# Remodelling a minibinder against a bacterial acylphosphatase

The starting design is a helical minibinder of 68 residues that lays its acidic first helix across an acylphosphatase from a Gammaproteobacteria bacterium. Nobody made or assayed these binders, so all structures and binding effects are predictions.

Target sequence: MYCVKGFVSGRVQGVGFRYFVGRHADTHQLHGYARNLADGRVEFLLQGDKVSVQRVLEQIHRGPSYAKVNDVEVEEIEASEIESRFLTF

Starting binder: GEEREEIKDFIYDVGEEVGISEEELKKIEKEKGVDLLKVALKIIKKYPKDVFDSIKKVAKKILEKLLN

Here is the predicted structure of the unmutated complex.
Amino acid sequence: MYCVKGFVSGRVQGVGFRYFVGRHADTHQLHGYARNLADGRVEFLLQGDKVSVQRVLEQIHRGPSYAKVNDVEVEEIEASEIESRFLTF
Amino acid sequence: GEEREEIKDFIYDVGEEVGISEEELKKIEKEKGVDLLKVALKIIKKYPKDVFDSIKKVAKKILEKLLN
Repeated sequence: MYCVKGFVSGRVQGVGFRYFVGRHADTHQLHGYARNLADGRVEFLLQGDKVSVQRVLEQIHRGPSYAKVNDVEVEEIEASEIESRFLTF
Repeated sequence: GEEREEIKDFIYDVGEEVGISEEELKKIEKEKGVDLLKVALKIIKKYPKDVFDSIKKVAKKILEKLLN
């Protein structure tokens, strides 16, 4: 079980970014969340198979068509109990 | 394709900004007979990509109108 937490900077809110992350995470059967922060960044957490997490991280670095990704900070953290679907808030 | 999915992602994100959940958007599409993907595509084709803020503003106004 591999888990990362990260922050995306740029034009990443209101451009479909959180739903983009959620859709790719679901495709790779990952747990976690994506949420908008008050400072304009998107915070994400991805937990699951390491190769799958890495593939979704590649998509996060690209971002959806209307996003402008300036920076992605990523930190491996301890895995936790996550029971349900990917959350967007 | 992926482009259509990203347009749906955009619509859901804009909906949330104006207080409309993904589930509510799907319900509005069904009840009002509106295909939000087609509306978004029509708007995108009409405006150059360098005016994205204008596209988002128009999308917000349309979604707010559909709520009422």

At one end of helix 1, binder E2 pairs with target R23 and R62, and binder E6 reaches target R62, P64 and S65. In the middle, binder D9 lies against target G16, Y19 and F20, while binder D13 hydrogen-bonds to the backbone of the target's G14–V15–G16 loop. Binder D13 and E16 both pair with target R18. The binder's hydrophobic contacts include F10 on target V15, Y12 on Y19, I44 on Y66, and F52 on both V15 and Y66.

Each mutant is built on the incumbent, the best design so far, and compared with it.

## D to V at position 9

Replacing D with V at position 9 gives a mutant that is far inferior by the score. The aspartate fits against target G16, Y19 and F20 and forms a salt bridge with R23. Valine cannot offer that charge, which may be the trouble, although the mutant has no reliable pose to inspect. The starting design stays.

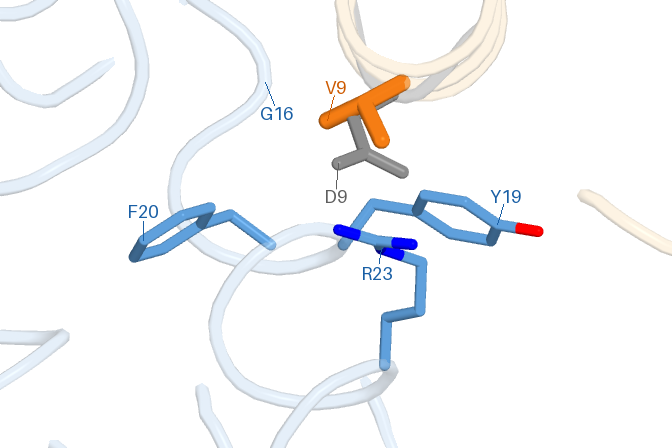
D to V at position 9, with the old side chain gray, the new one orange, and target G16, Y19, F20 and R23 blue. Dashes in these pictures mark polar contacts in a single prediction; only those that persist from model to model count as bonds in the text.

## E to K at position 16 and E to A at position 22

Together, E to K at position 16 and E to A at position 22 are far inferior by the score, and neither is kept. Binder E16 pairs with target R18 and hydrogen-bonds to Y19, which binder E22 only grazes. The mutant cannot be placed with confidence. Repulsion between lysine and R18 is plausible, but the alanine's effect cannot be separated from it.

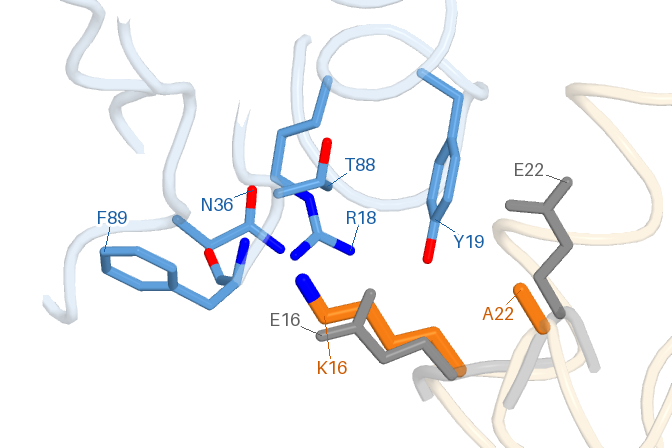
E to K at position 16 and E to A at position 22, overlaid on the earlier pose near target R18 and Y19.

## E to V at position 16

On its own, E to V at position 16 leaves the score about level. Valine gives up the salt bridge to target R18 and rests against Y19 instead of hydrogen-bonding to it. Hydrogen bonds appear from binder D13 to the target F17 backbone and from binder E22 to Y19, while binder E2 loses its bond to target H24. The charge here thus looks dispensable, though the incumbent keeps E16.

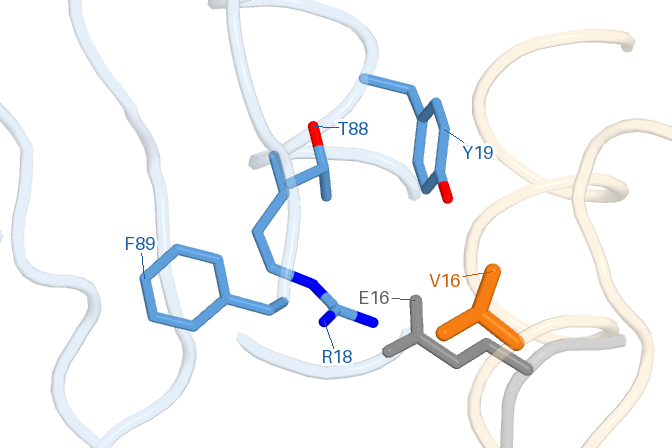
E to V at position 16, with target R18, Y19, T88 and F89.

## E to M at position 2 and D to N at position 9

By the score, the mutant with E to M at position 2 and D to N at position 9 is far inferior, and it is dropped. Both original acids pair with target R23, and binder E2 also reaches target R62 and H24. No dependable pose emerges. Asparagine keeps roughly the shape of aspartate, so lost charge is a reasonable suspect, at either position or both.

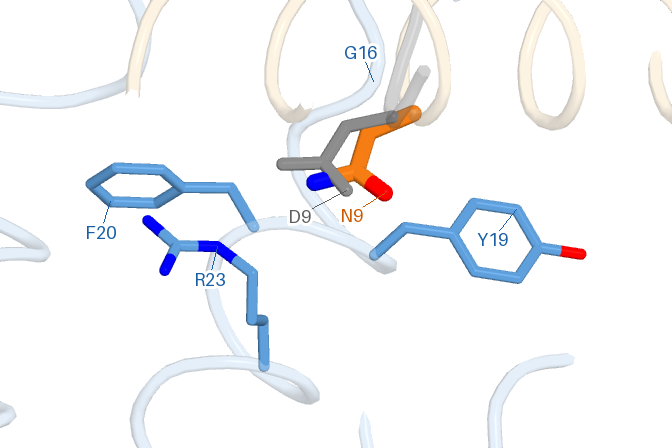
D to N at position 9, beside target G16, Y19, F20 and R23.

## E to S at position 16 and F to P at position 52

Combining E to S at position 16 with F to P at position 52 proves inferior by the score, so the incumbent stands. The mutant's placement is uncertain. Serine cannot form a salt bridge with target R18, but neither can the tolerated valine. That casts some suspicion on proline, which removes the ring lying against target V15 and Y66 and may distort helix 4.

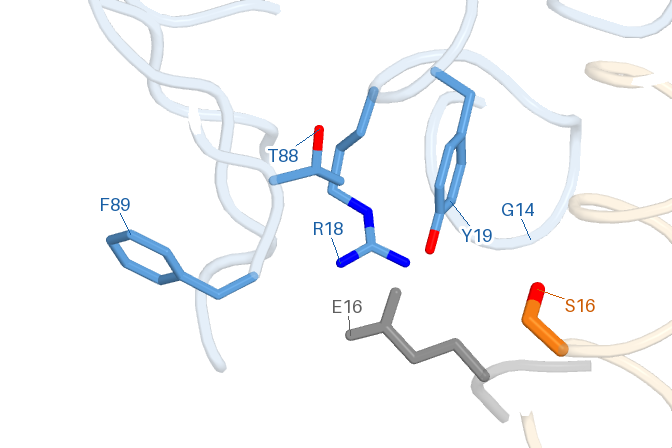
E to S at position 16, superposed on the earlier pose near target G14, R18 and Y19.

## E to I at position 6

The single replacement E to I at position 6 is far inferior by the score and is discarded. The glutamate lies against target F20 and P64, pairs with R62, and hydrogen-bonds to the backbone and side chain of S65. Isoleucine's side chain can make none of those polar contacts, which probably explains why no convincing pose is found.

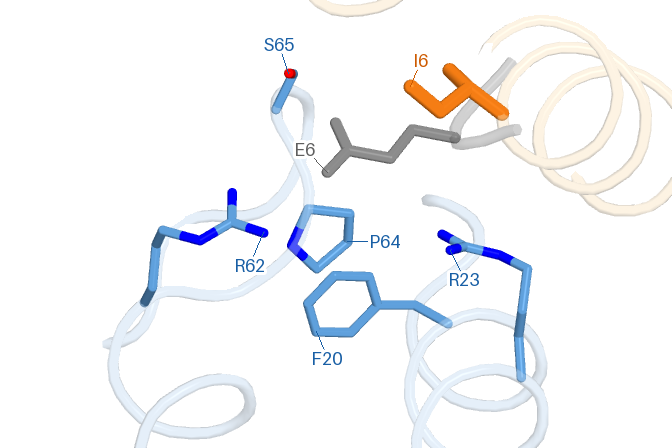
E to I at position 6, laid onto the earlier pose among target F20, R23, R62, P64 and S65.

## F to L at position 10 and E to D at position 16

With F to L at position 10 and E to D at position 16, the mutant is superior by the score and becomes the incumbent. Leucine still covers target V15, and aspartate keeps the salt bridge to R18 while giving up the hydrogen bond to Y19. Binder E2 also lets go of target H24, and binder E6 of target F20. These losses do not explain the gain, and neither replacement can be credited alone.

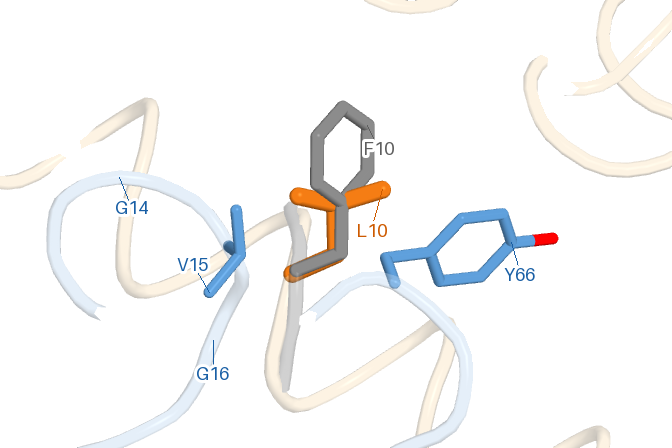
F to L at position 10, with target G14, V15, G16 and Y66.

## E to A at position 6 and F to H at position 52

A far inferior score follows from E to A at position 6 with F to H at position 52, and both are set aside. Alanine cannot reproduce the glutamate's bonds to target R62 and S65, and histidine is a more polar partner for target V15 and Y66. Either could contribute, and the pose is too uncertain to say more.

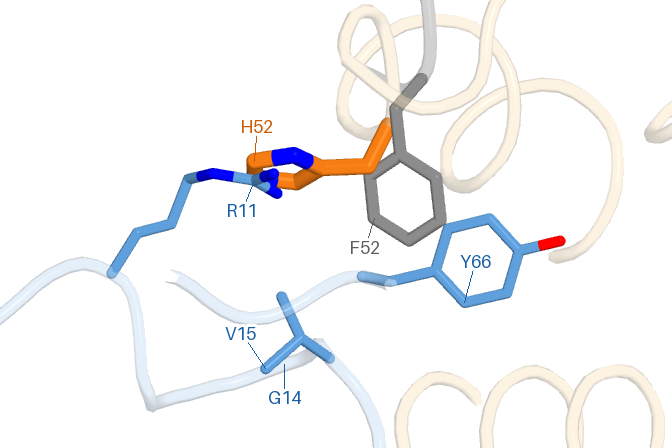
F to H at position 52, overlaid on the earlier pose beside target R11, G14, V15 and Y66.

## F to L at position 52

Changing F to L at position 52 makes the design superior by the score, and the leucine is carried forward. Where the ring lies against target V15 and Y66, leucine merely brushes G14. Binder V51 now meets Y66 as binder I44 leaves it, and binder K56 stops leaning on G14. The smaller side chain may let helix 4 settle differently against these target loops.

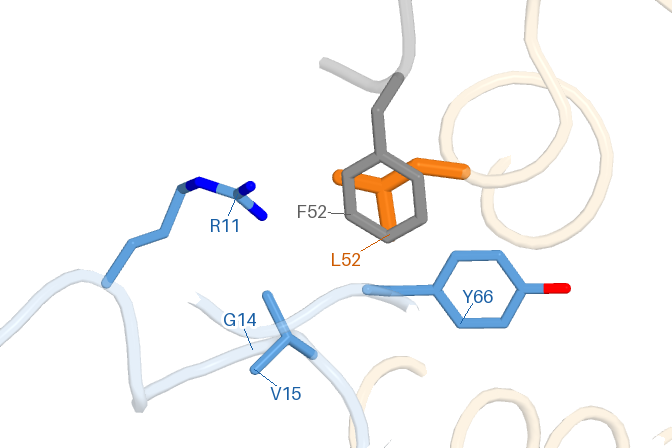
F to L at position 52, with target R11, G14, V15 and Y66.

## D to V at position 9, alongside L10, D16 and L52

In this background, D to V at position 9 is again far inferior by the score. The aspartate still sits against target G16, Y19 and F20 and pairs with R23, and without it the binder again finds no trustworthy pose. The replacements elsewhere do not seem to ease the need for this small acid, and D9 stays.

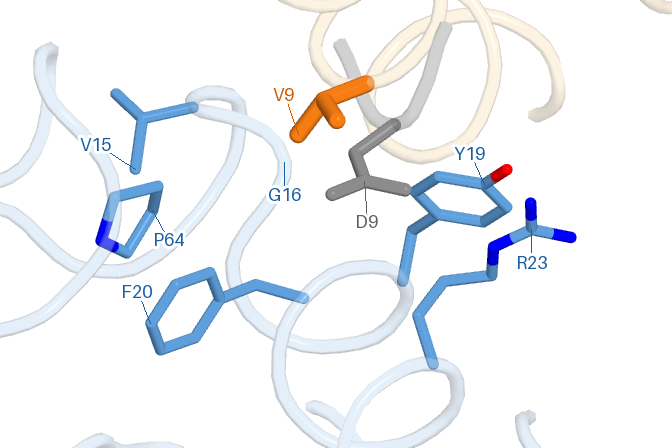
D to V at position 9, among target V15, G16, Y19, F20, R23 and P64.

## E to D at position 6 and A to V at position 59

The mutant carrying E to D at position 6 and A to V at position 59 is far superior by the score and takes over as incumbent. The shorter acid keeps its hold on target P64 and S65 but switches its salt bridge from R62 to R23. Binder E2 picks up R62, binder E3 hydrogen-bonds to target Y66, and the target G14 backbone bonds to binder K56 in place of binder E17.

Neither residue at position 59 touches the target steadily. The rearranged polar network is a tempting explanation, but valine could also help from within the binder.

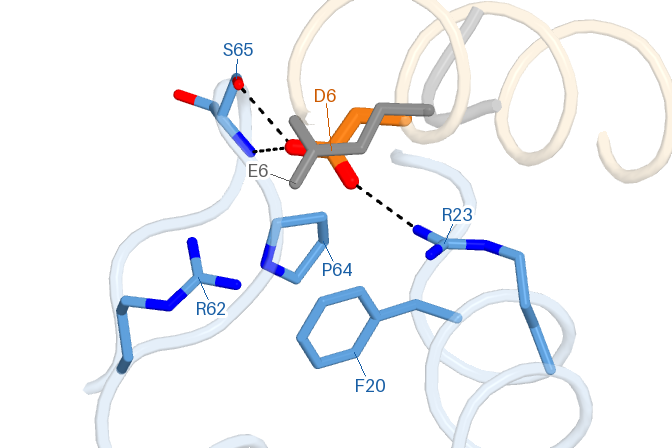
E to D at position 6, with target F20, R23, R62, P64 and S65.

## I to V at position 7 and K to E at position 26

The score hardly moves with I to V at position 7 and K to E at position 26, so neither is adopted. Valine nestles against target Y66, which isoleucine only skims, and binder E22 comes to rest on target Y19. Position 26 has no lasting target contact with either charge. Added contacts need not mean stronger predicted binding.

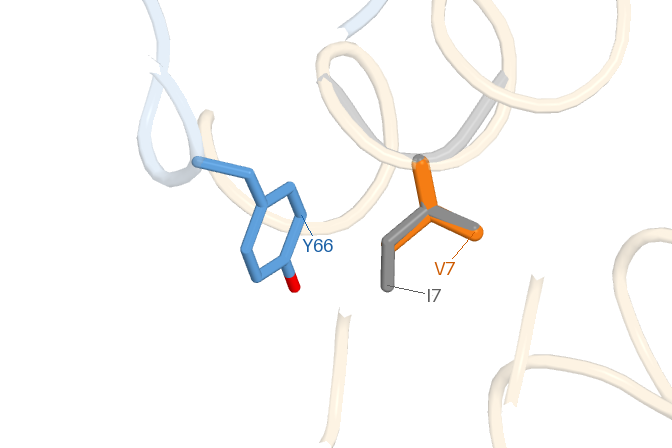
I to V at position 7, next to target Y66.

## L to E at position 10 and L to F at position 52

Pairing L to E at position 10 with L to F at position 52 yields a far inferior score, and both leucines stay. In the incumbent, each now lies against target V15. Glutamate still touches V15, but the restored ring goes to target Y66, and binder K56 loses its bond to the target G14 backbone. A charge against valine is probably costly, and phenylalanine has already fared worse than leucine at position 52.

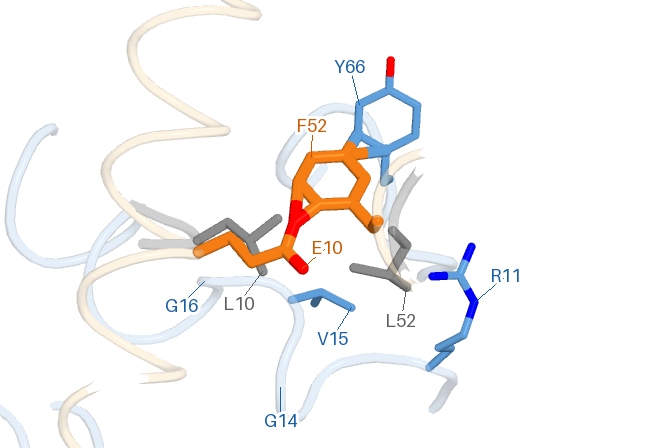
L to E at position 10 and L to F at position 52, with target G14, V15, G16 and Y66.

## E to W at position 2 and E to Q at position 17

Introducing E to W at position 2 and E to Q at position 17 leaves the mutant far inferior by the score, and it is rejected. The binder adopts a different pose. Position 2 trades its salt bridge with target R62 for a glancing contact with Y19, and position 17 moves from the fringe of target G14 onto R23. Losing these acids, or adding the bulky ring, may upset the alignment of helix 1.

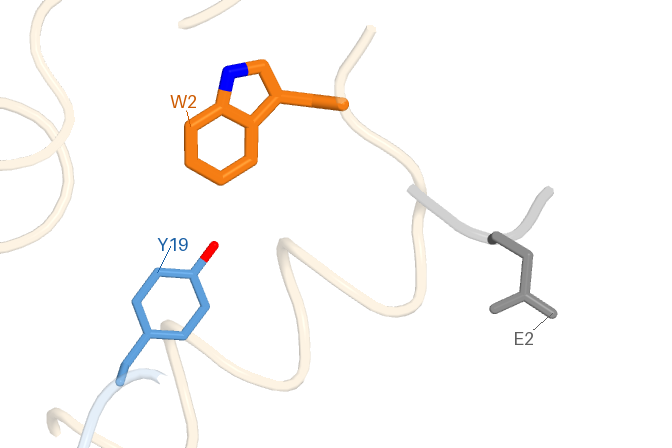
E to W at position 2 near target Y19, with the old binder laid onto the new pose.

## E to D at position 3 and D to N at position 6

By the score, E to D at position 3 with D to N at position 6 is inferior, so the incumbent holds. Binder D3 loses the hydrogen bond to target Y66 and just reaches S65. Binder N6 preserves the contacts with target P64 and S65 but not the salt bridge to R23. New bridges from binder E5 to target R23 and binder E23 to target R85 apparently fail to compensate.

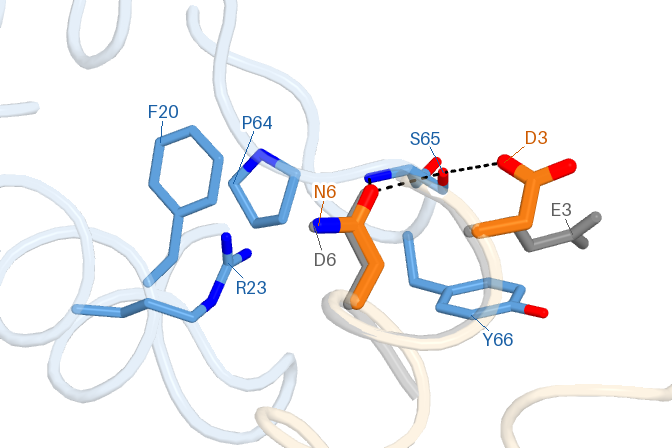
E to D at position 3 and D to N at position 6, with target R23, P64, S65 and Y66.

## L to I at position 10 and K to L at position 56

The replacements L to I at position 10 and K to L at position 56 are far inferior by the score and are not retained. Isoleucine touches target Y66 as well as V15, while leucine gives up the lysine's hydrogen bond to the target G14 backbone and scarcely meets that residue. The missing bond may matter, as may placing a beta-branched residue in helix 1.

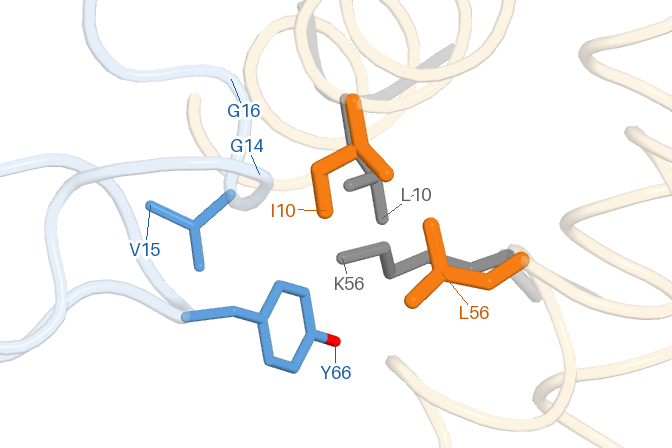
L to I at position 10 and K to L at position 56, with target G14, V15, G16 and Y66.

## The resulting design and what the target wants

The best design carries D6, L10, D16, L52 and V59. It is far superior to the start by the score, and its interface is predicted with confidence.

Final binder: GEEREDIKDLIYDVGDEVGISEEELKKIEKEKGVDLLKVALKIIKKYPKDVLDSIKKVVKKILEKLLN

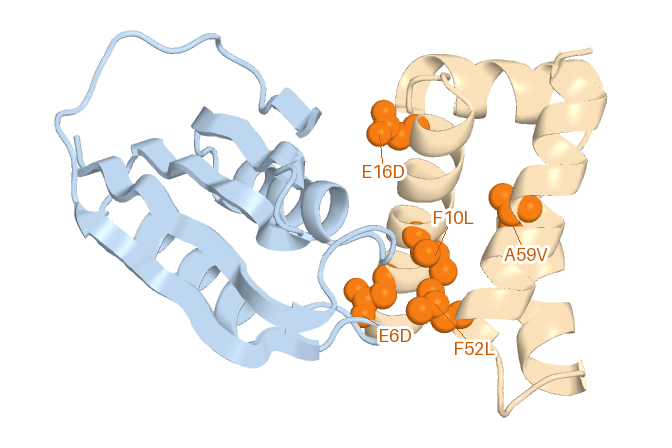
The whole final complex, with the target pale blue, the binder pale orange, and side chains that differ from the start as orange spheres.

The predictions favor an acidic helix matched to the target's arginines. Binder D9 has the clearest support, fitting beside target G16, Y19 and F20 while pairing with R23. Position 6 does best with an acid that also hydrogen-bonds to target S65, and the best design uses aspartate. Binder E2 on target R62, E3 on Y66 and K56 on the G14 backbone look worth keeping, though each is replaced only alongside another residue. Binder Y12 and D13 hold target Y19 and the G14–G16 loop but are never varied.

Around target V15 and Y66, the predictions favor moderately sized aliphatic side chains: L10, V51 and L52. Position 16 is more forgiving, accepting either acid or valine. They disfavor valine at position 9 and isoleucine at position 6. With less certainty, because the evidence comes from paired replacements, they also argue against a positive charge facing target R18, a charged or polar residue against V15, and proline at position 52.